An antibody Fv against Thermobifida halotolerans arsenate reductase

The surface this antibody covers on arsenate reductase from Thermobifida halotolerans combines a helix near the C-terminus with neighboring strands and loops. It is rich in arginines, with aspartates and small hydrophobic residues among them. All structures and outcomes here come from a computer model of the interface, so they are predictions, not measurements.

The target sequence is: MAEFDLLLATGMRAVARPEPSRLRLALDPAHESAARDLADRESRCCPFFTFAFTRYGGRLLVEVSVPDPRVPVLDALADRAVAVLRGASR

The starting Fv is: VH: QVQLQQPGTDLVKPGASVKLSCKASGYTFKNSQIHWVKQRPGQGLEWIGNIFTDDGDTNQNEKFKNKATLTVDKSSSTAYMHLSSLTSEDSAVYYCAILRDELSYWGQGTTLTVSS VL: DIVMTQSQKFMSTSVGDRVSVTCKASQNIRNSVAWYQQKPGQSPKALIYSASNRASGVPDRFTGSGSGTDFTLTISDVQSEDLTEYFCEQYEWLPYTFGGGTKLEIK

Modelled complex:
Amino acid sequence: MAEFDLLLATGMRAVARPEPSRLRLALDPAHESAARDLADRESRCCPFFTFAFTRYGGRLLVEVSVPDPRVPVLDALADRAVAVLRGASR
Amino acid sequence: QVQLQQPGTDLVKPGASVKLSCKASGYTFKNSQIHWVKQRPGQGLEWIGNIFTDDGDTNQNEKFKNKATLTVDKSSSTAYMHLSSLTSEDSAVYYCAILRDELSYWGQGTTLTVSS
Amino acid sequence: DIVMTQSQKFMSTSVGDRVSVTCKASQNIRNSVAWYQQKPGQSPKALIYSASNRASGVPDRFTGSGSGTDFTLTISDVQSEDLTEYFCEQYEWLPYTFGGGTKLEIK
Repeated sequence: MAEFDLLLATGMRAVARPEPSRLRLALDPAHESAARDLADRESRCCPFFTFAFTRYGGRLLVEVSVPDPRVPVLDALADRAVAVLRGASR
Repeated sequence: QVQLQQPGTDLVKPGASVKLSCKASGYTFKNSQIHWVKQRPGQGLEWIGNIFTDDGDTNQNEKFKNKATLTVDKSSSTAYMHLSSLTSEDSAVYYCAILRDELSYWGQGTTLTVSS
Repeated sequence: DIVMTQSQKFMSTSVGDRVSVTCKASQNIRNSVAWYQQKPGQSPKALIYSASNRASGVPDRFTGSGSGTDFTLTISDVQSEDLTEYFCEQYEWLPYTFGGGTKLEIK
């Protein structure tokens, strides 16, 4: 989860949840190499995550997917993403 | 101590454009988001969009994509909303706001009247 | 767009009572709900964030509850200054959307 905190801090612009098992983050593309490195480390630690990266509309889109039994883990990540966009303390 | 200062009223003619201002003070402007919200009597609150003050990137409600353009001037800590092709439907109170979990701050709103 | 429905536009109550204002989301928005108070001629004032956390300076007679799609703002020991309008807001998904409002009136 600490790696996700770093990913979320890298210029978050928007968050969407197209499906319960899919979370989409829109990031500043200047942070692409850091975001990919964090995703690689997270995939080694927690292989149930799938990351897909796309440049679109001047943003870096990061799609994080999990199998259905792991949706609660993705829920926790989505909560943090929304809080980052809402400017939560700490 | 955080304040968002907006002009109280603006009167414009149909077909014109207007640029509404929102001057921020009392906090570090450069790493924040300014939200814009429309309120018409009987229509409630509508989120227009937000702007990231570091680089001017925006998220905007699709309903307003051809109506409103959001900008910032970091040197004056001021956010702007440009409204184009004004009609009577644009007559409303327009708020700028900082919407954060523990703390939110709203400007007092600008009452825009579009009158022929 | 996510629709936030406040089914009661008006609610009657008395000073000292306990009243609950409800808000229903058209889809699961987890706990990404804020509640606002707005007095006539004034800008909105935040009361609750994350469904159940009070914003800074908000009296503890205001409590929020719910998750998923059904959310409630409860005012215990209603004061005369509480007889005004309340809106919910979802901020889980863009565009952010607001409920239509509920006005509390004296019984």

Numbering runs sequentially along each chain. Antibody residues are labeled heavy or light, and residues with neither label belong to the target.

The first variant is heavy D54->F, in CDR-H2, where the aspartate forms a salt bridge with R13 on a target strand. The substitution is predicted to diminish binding. Phenylalanine only grazes R13, so it probably gives up a charge pair for little packing in return. The starting design remains the running best.

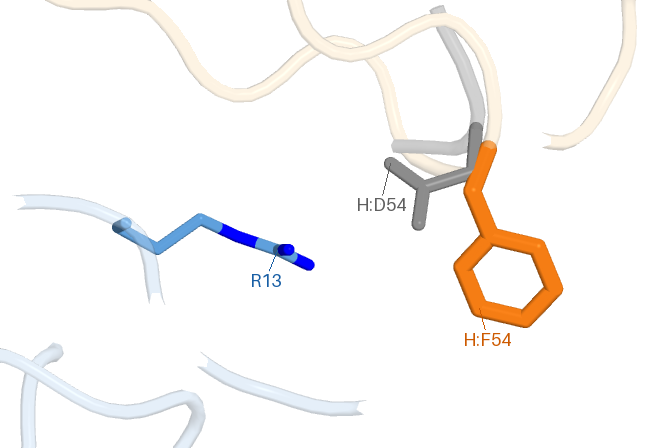
Heavy D54->F beside target R13, with the old side chain gray, the new one orange and target residues blue. Throughout, dashed lines are the polar contacts of just the one model drawn; a bond that most other predictions lack is treated as absent in the text.

In CDR-H3, heavy D101->L replaces an aspartate that rests against A88 and makes a backbone-to-backbone hydrogen bond with R86. This is computed to be favorable and becomes the running best. Leucine packs against A83, R86 and A88, while light E92 now lies near the like-charged D79. Alanine methyl groups and the aliphatic stem of an arginine plausibly suit a hydrophobic neighbor better than a carboxylate.

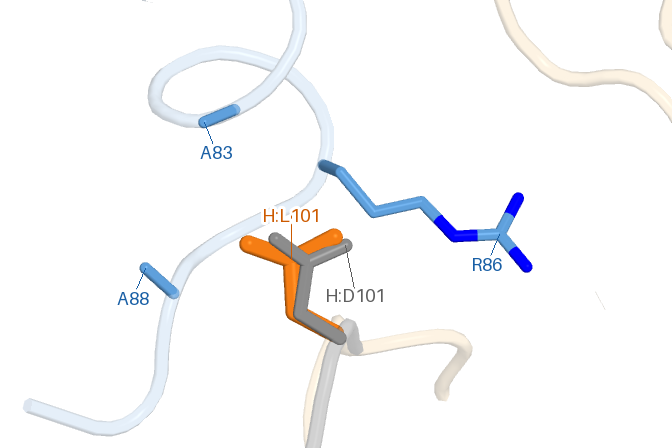
Heavy D101->L with target A83, R86 and A88.

Light Y91->D alters a CDR-L3 tyrosine that lies against V82 and R86 on the helix. Binding is predicted to diminish sharply, and the substitution is dropped. The model cannot place this variant with confidence, so its contacts are unknown. A likely reading is that the ring supplies packing that a short acid cannot, even with an arginine nearby.

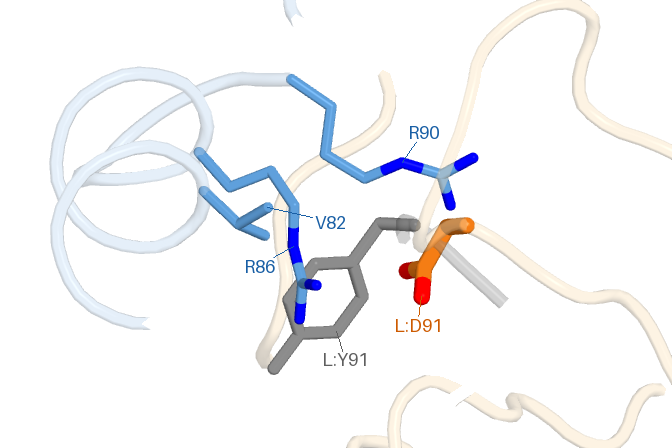
Light Y91->D with target V82, R86 and R90.

Heavy D55->N concerns a CDR-H2 aspartate that pairs with R13 but also sits near the negative D28. The change is predicted to boost binding and joins heavy L101 in the running best. Asparagine hydrogen-bonds to R13, so a neutral amide may keep a polar contact while easing repulsion from D28.

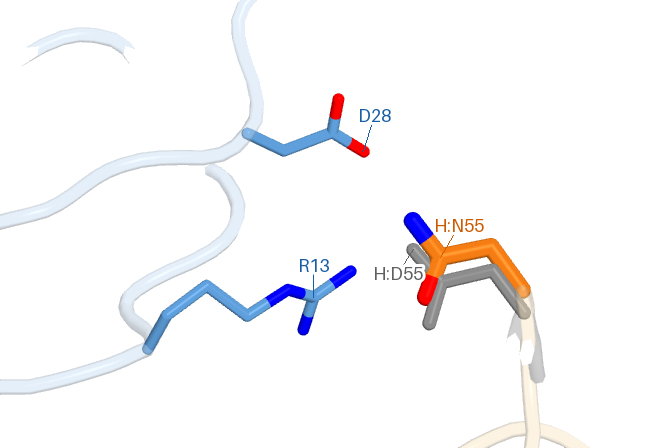
Heavy D55->N with target R13 and D28.

Heavy L101->D puts the original residue back where leucine contacts A83, R86 and A88. The reversal is computed to be unfavorable, so leucine stays. Aspartate recovers the backbone hydrogen bond and touches R86 and A88, but not A83. Both directions of this exchange suggest that hydrophobic contact extending to A83 is worth more.

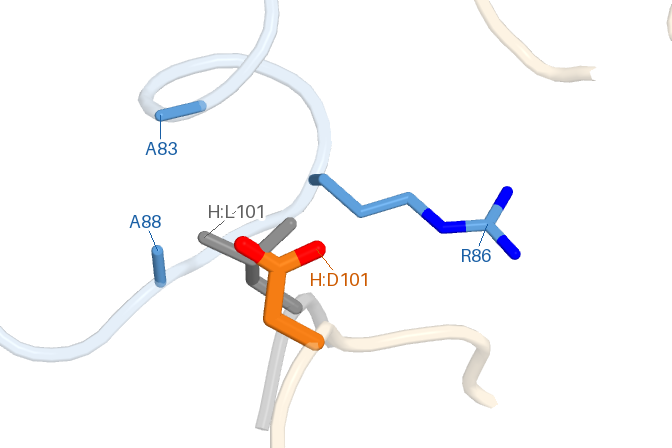
Heavy L101->D with target A83, R86 and A88.

Nearby in CDR-H3, heavy L99->D replaces a leucine that sits against R86. It is predicted to diminish binding greatly and is not kept. No reliable placement emerges, leaving the cause uncertain. The leucine may support the loop or help enclose R86, jobs for which a charged side chain is poorly suited.

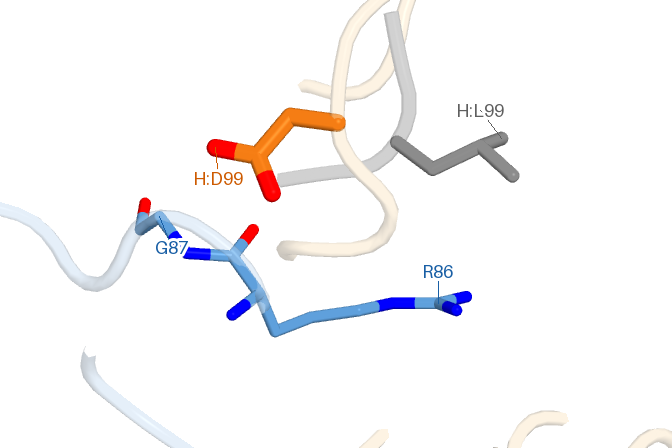
Heavy L99->D, laid onto the earlier design's pose, with target R86 and G87.

Heavy D57->P changes the CDR-H2 aspartate that forms salt bridges with R13 and R59. The result is computed to be strongly unfavorable, and the running best stands. Here too the position of the antibody is uncertain. Proline has no polar side chain and restricts the backbone, and either feature could disturb the loop.

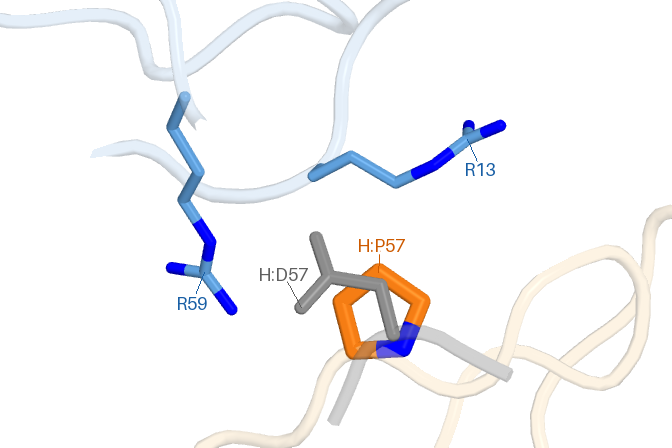
Heavy D57->P with target R13 and R59.

Heavy D57->N puts an amide of similar size in place of the same arginine-pairing acid. A large drop in binding is predicted, so aspartate is retained. Asparagine only brushes R13 and makes no bond to R59. Elsewhere, light R30 loses its packing and salt bridge with D75, and heavy D54 is no longer near D28. These scattered changes suggest a shift of the whole Fv, so lost charge may be only part of the story.

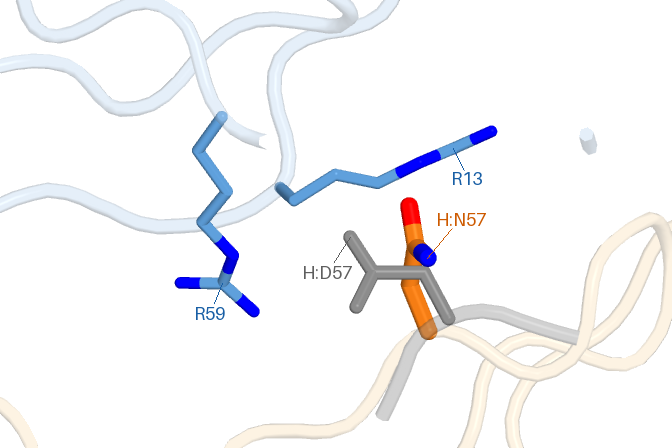
Heavy D57->N with target R13 and R59.

Light E92->R reverses the charge of a CDR-L3 residue that makes slight contact with V82 and has been seen near D79. This is predicted to boost binding and enters the running best. Arginine forms a salt bridge with D79, although it lies near the positive R17. Light R30 also gains packing on D79 and is no longer close to R17. Turning repulsion from the acidic stretch of the helix into attraction is the likely benefit.

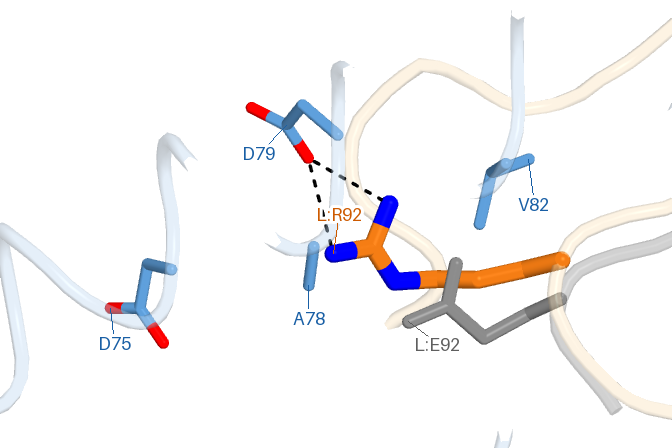
Light E92->R with target D75, A78, D79 and V82.

Light R92->K exchanges that arginine, paired with D79 and close to R17, for the other long basic residue. Predicted binding is essentially unchanged, and arginine stays. Lysine keeps the D79 salt bridge without the close approach to R17. The positive charge seems to matter more than the group that carries it.

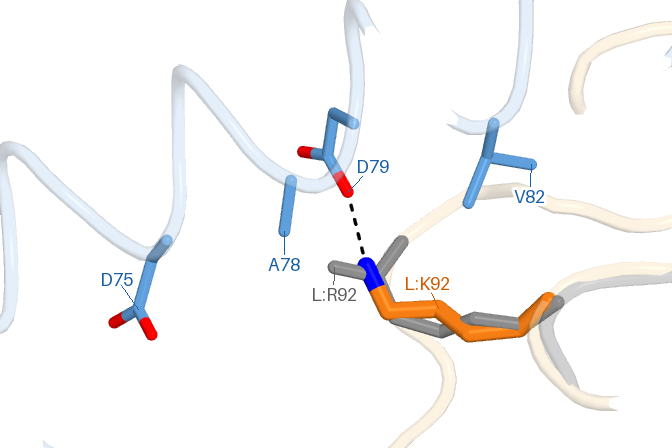
Light R92->K with target D75, A78, D79 and V82.

In CDR-L1, light R30->L replaces an arginine that forms salt bridges with D75 and D79 and also packs against D79. The variant is computed to be unfavorable and is set aside. Leucine hardly reaches either aspartate, again suggesting that this patch prefers a long, positive partner.

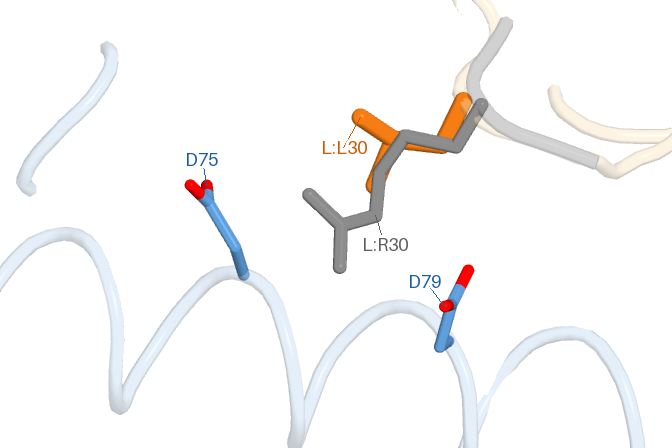
Light R30->L with target D75 and D79.

Heavy D57->S places a small hydroxyl where aspartate bridges to R13 and R59. The computed effect is about neutral, so the running best keeps aspartate. Serine hydrogen-bonds to R59, and heavy N55 gains a hydrogen bond to D28. Negative charge is therefore apparently not essential here. Aspartate and serine both engage R59, which asparagine does not, though the contacts do not explain why the amide fails to do so.

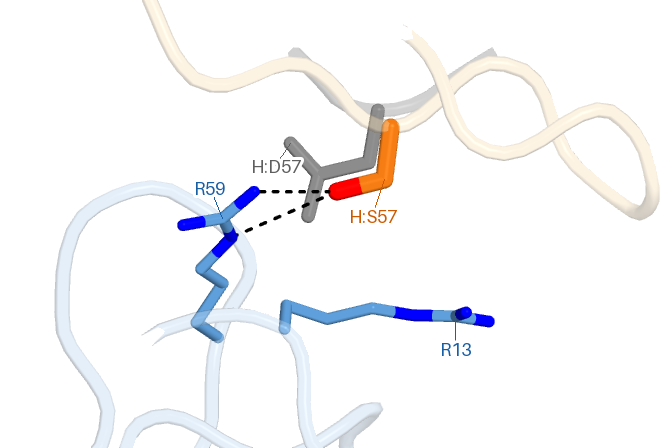
Heavy D57->S with target R13 and R59.

Light E89->I removes a CDR-L3 glutamate that forms a salt bridge with R86. This is predicted to diminish binding, and glutamate remains. Isoleucine finds no stable target contact. Light Y36 also loses its hydrogen bond to R86 and heavy F52 its packing on L85, while heavy L101 gains a backbone hydrogen bond with R86. The glutamate probably holds the charged tip of R86 in place for its other partners.

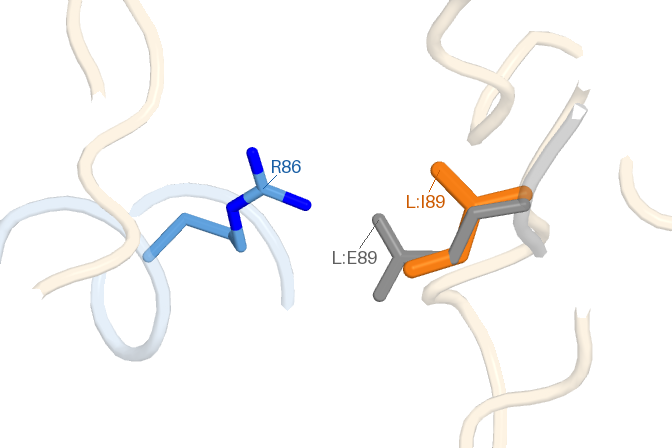
Light E89->I with target R86.

Heavy N55->D restores the starting residue where asparagine now only skims R13 and D28. Binding is predicted to stay about the same, and asparagine is kept. Aspartate regains both the R13 salt bridge and the proximity to D28, which may roughly cancel. The earlier advantage of asparagine thus seems to depend on the rest of the design.

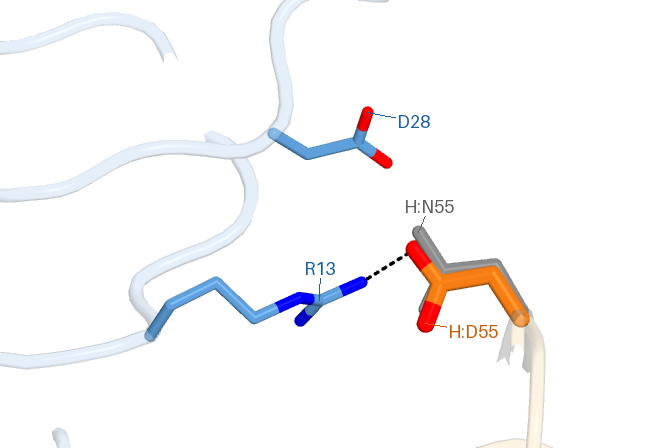
Heavy N55->D with target R13 and D28.

Heavy F52->K replaces a CDR-H2 ring that packs against R13 and L85. It is computed to be highly unfavorable and is not carried forward. Lysine makes only a glancing contact with M12, and heavy D54 is no longer close to D28. Losing a ring that spans strand and helix, while adding positive charge near R13, could account for the drop.

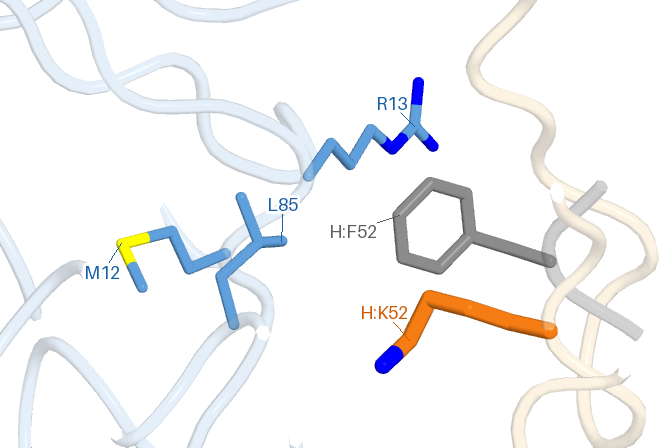
Heavy F52->K with target M12, R13 and L85.

The overall best design carries heavy D55->N + heavy D101->L + light E92->R. It is predicted to bind far better than the starting Fv, and its interface is modelled with confidence.

Its sequence is: VH: QVQLQQPGTDLVKPGASVKLSCKASGYTFKNSQIHWVKQRPGQGLEWIGNIFTDNGDTNQNEKFKNKATLTVDKSSSTAYMHLSSLTSEDSAVYYCAILRLELSYWGQGTTLTVSS VL: DIVMTQSQKFMSTSVGDRVSVTCKASQNIRNSVAWYQQKPGQSPKALIYSASNRASGVPDRFTGSGSGTDFTLTISDVQSEDLTEYFCEQYRWLPYTFGGGTKLEIK

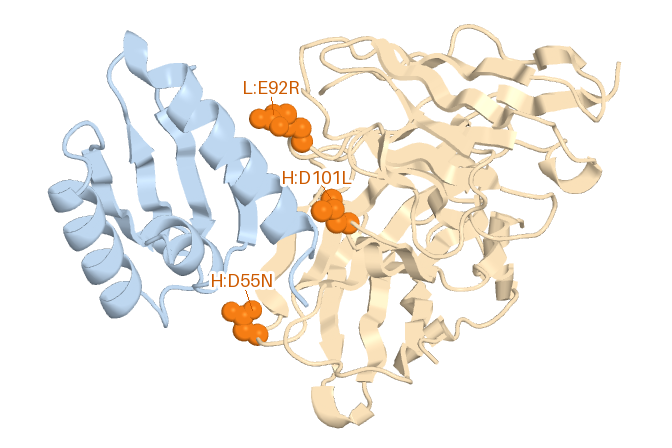
The final complex, with the target pale blue, the antibody pale orange and side chains that differ from the start as orange spheres.

The predictions favor giving R86 an acid for its tip, at light 89 with support from light Y36, and nonpolar company along its stem. That means a ring at light 91, which also covers V82, and leucines at heavy 99 and 101, the latter reaching A83. Aspartate is disfavored at these packing positions despite the nearby positive charge.

Around R13 and R59, the predictions favor an aromatic residue at heavy 52, an acid at heavy 54, and aspartate or serine at heavy 57. Lysine at heavy 52, phenylalanine at heavy 54, and proline or asparagine at heavy 57 are best avoided. Heavy 55 accepts asparagine or aspartate, with a context-dependent edge for asparagine. On the helix, D75 and D79 call for positive partners: arginine over leucine at light 30, and arginine or lysine over glutamate at light 92.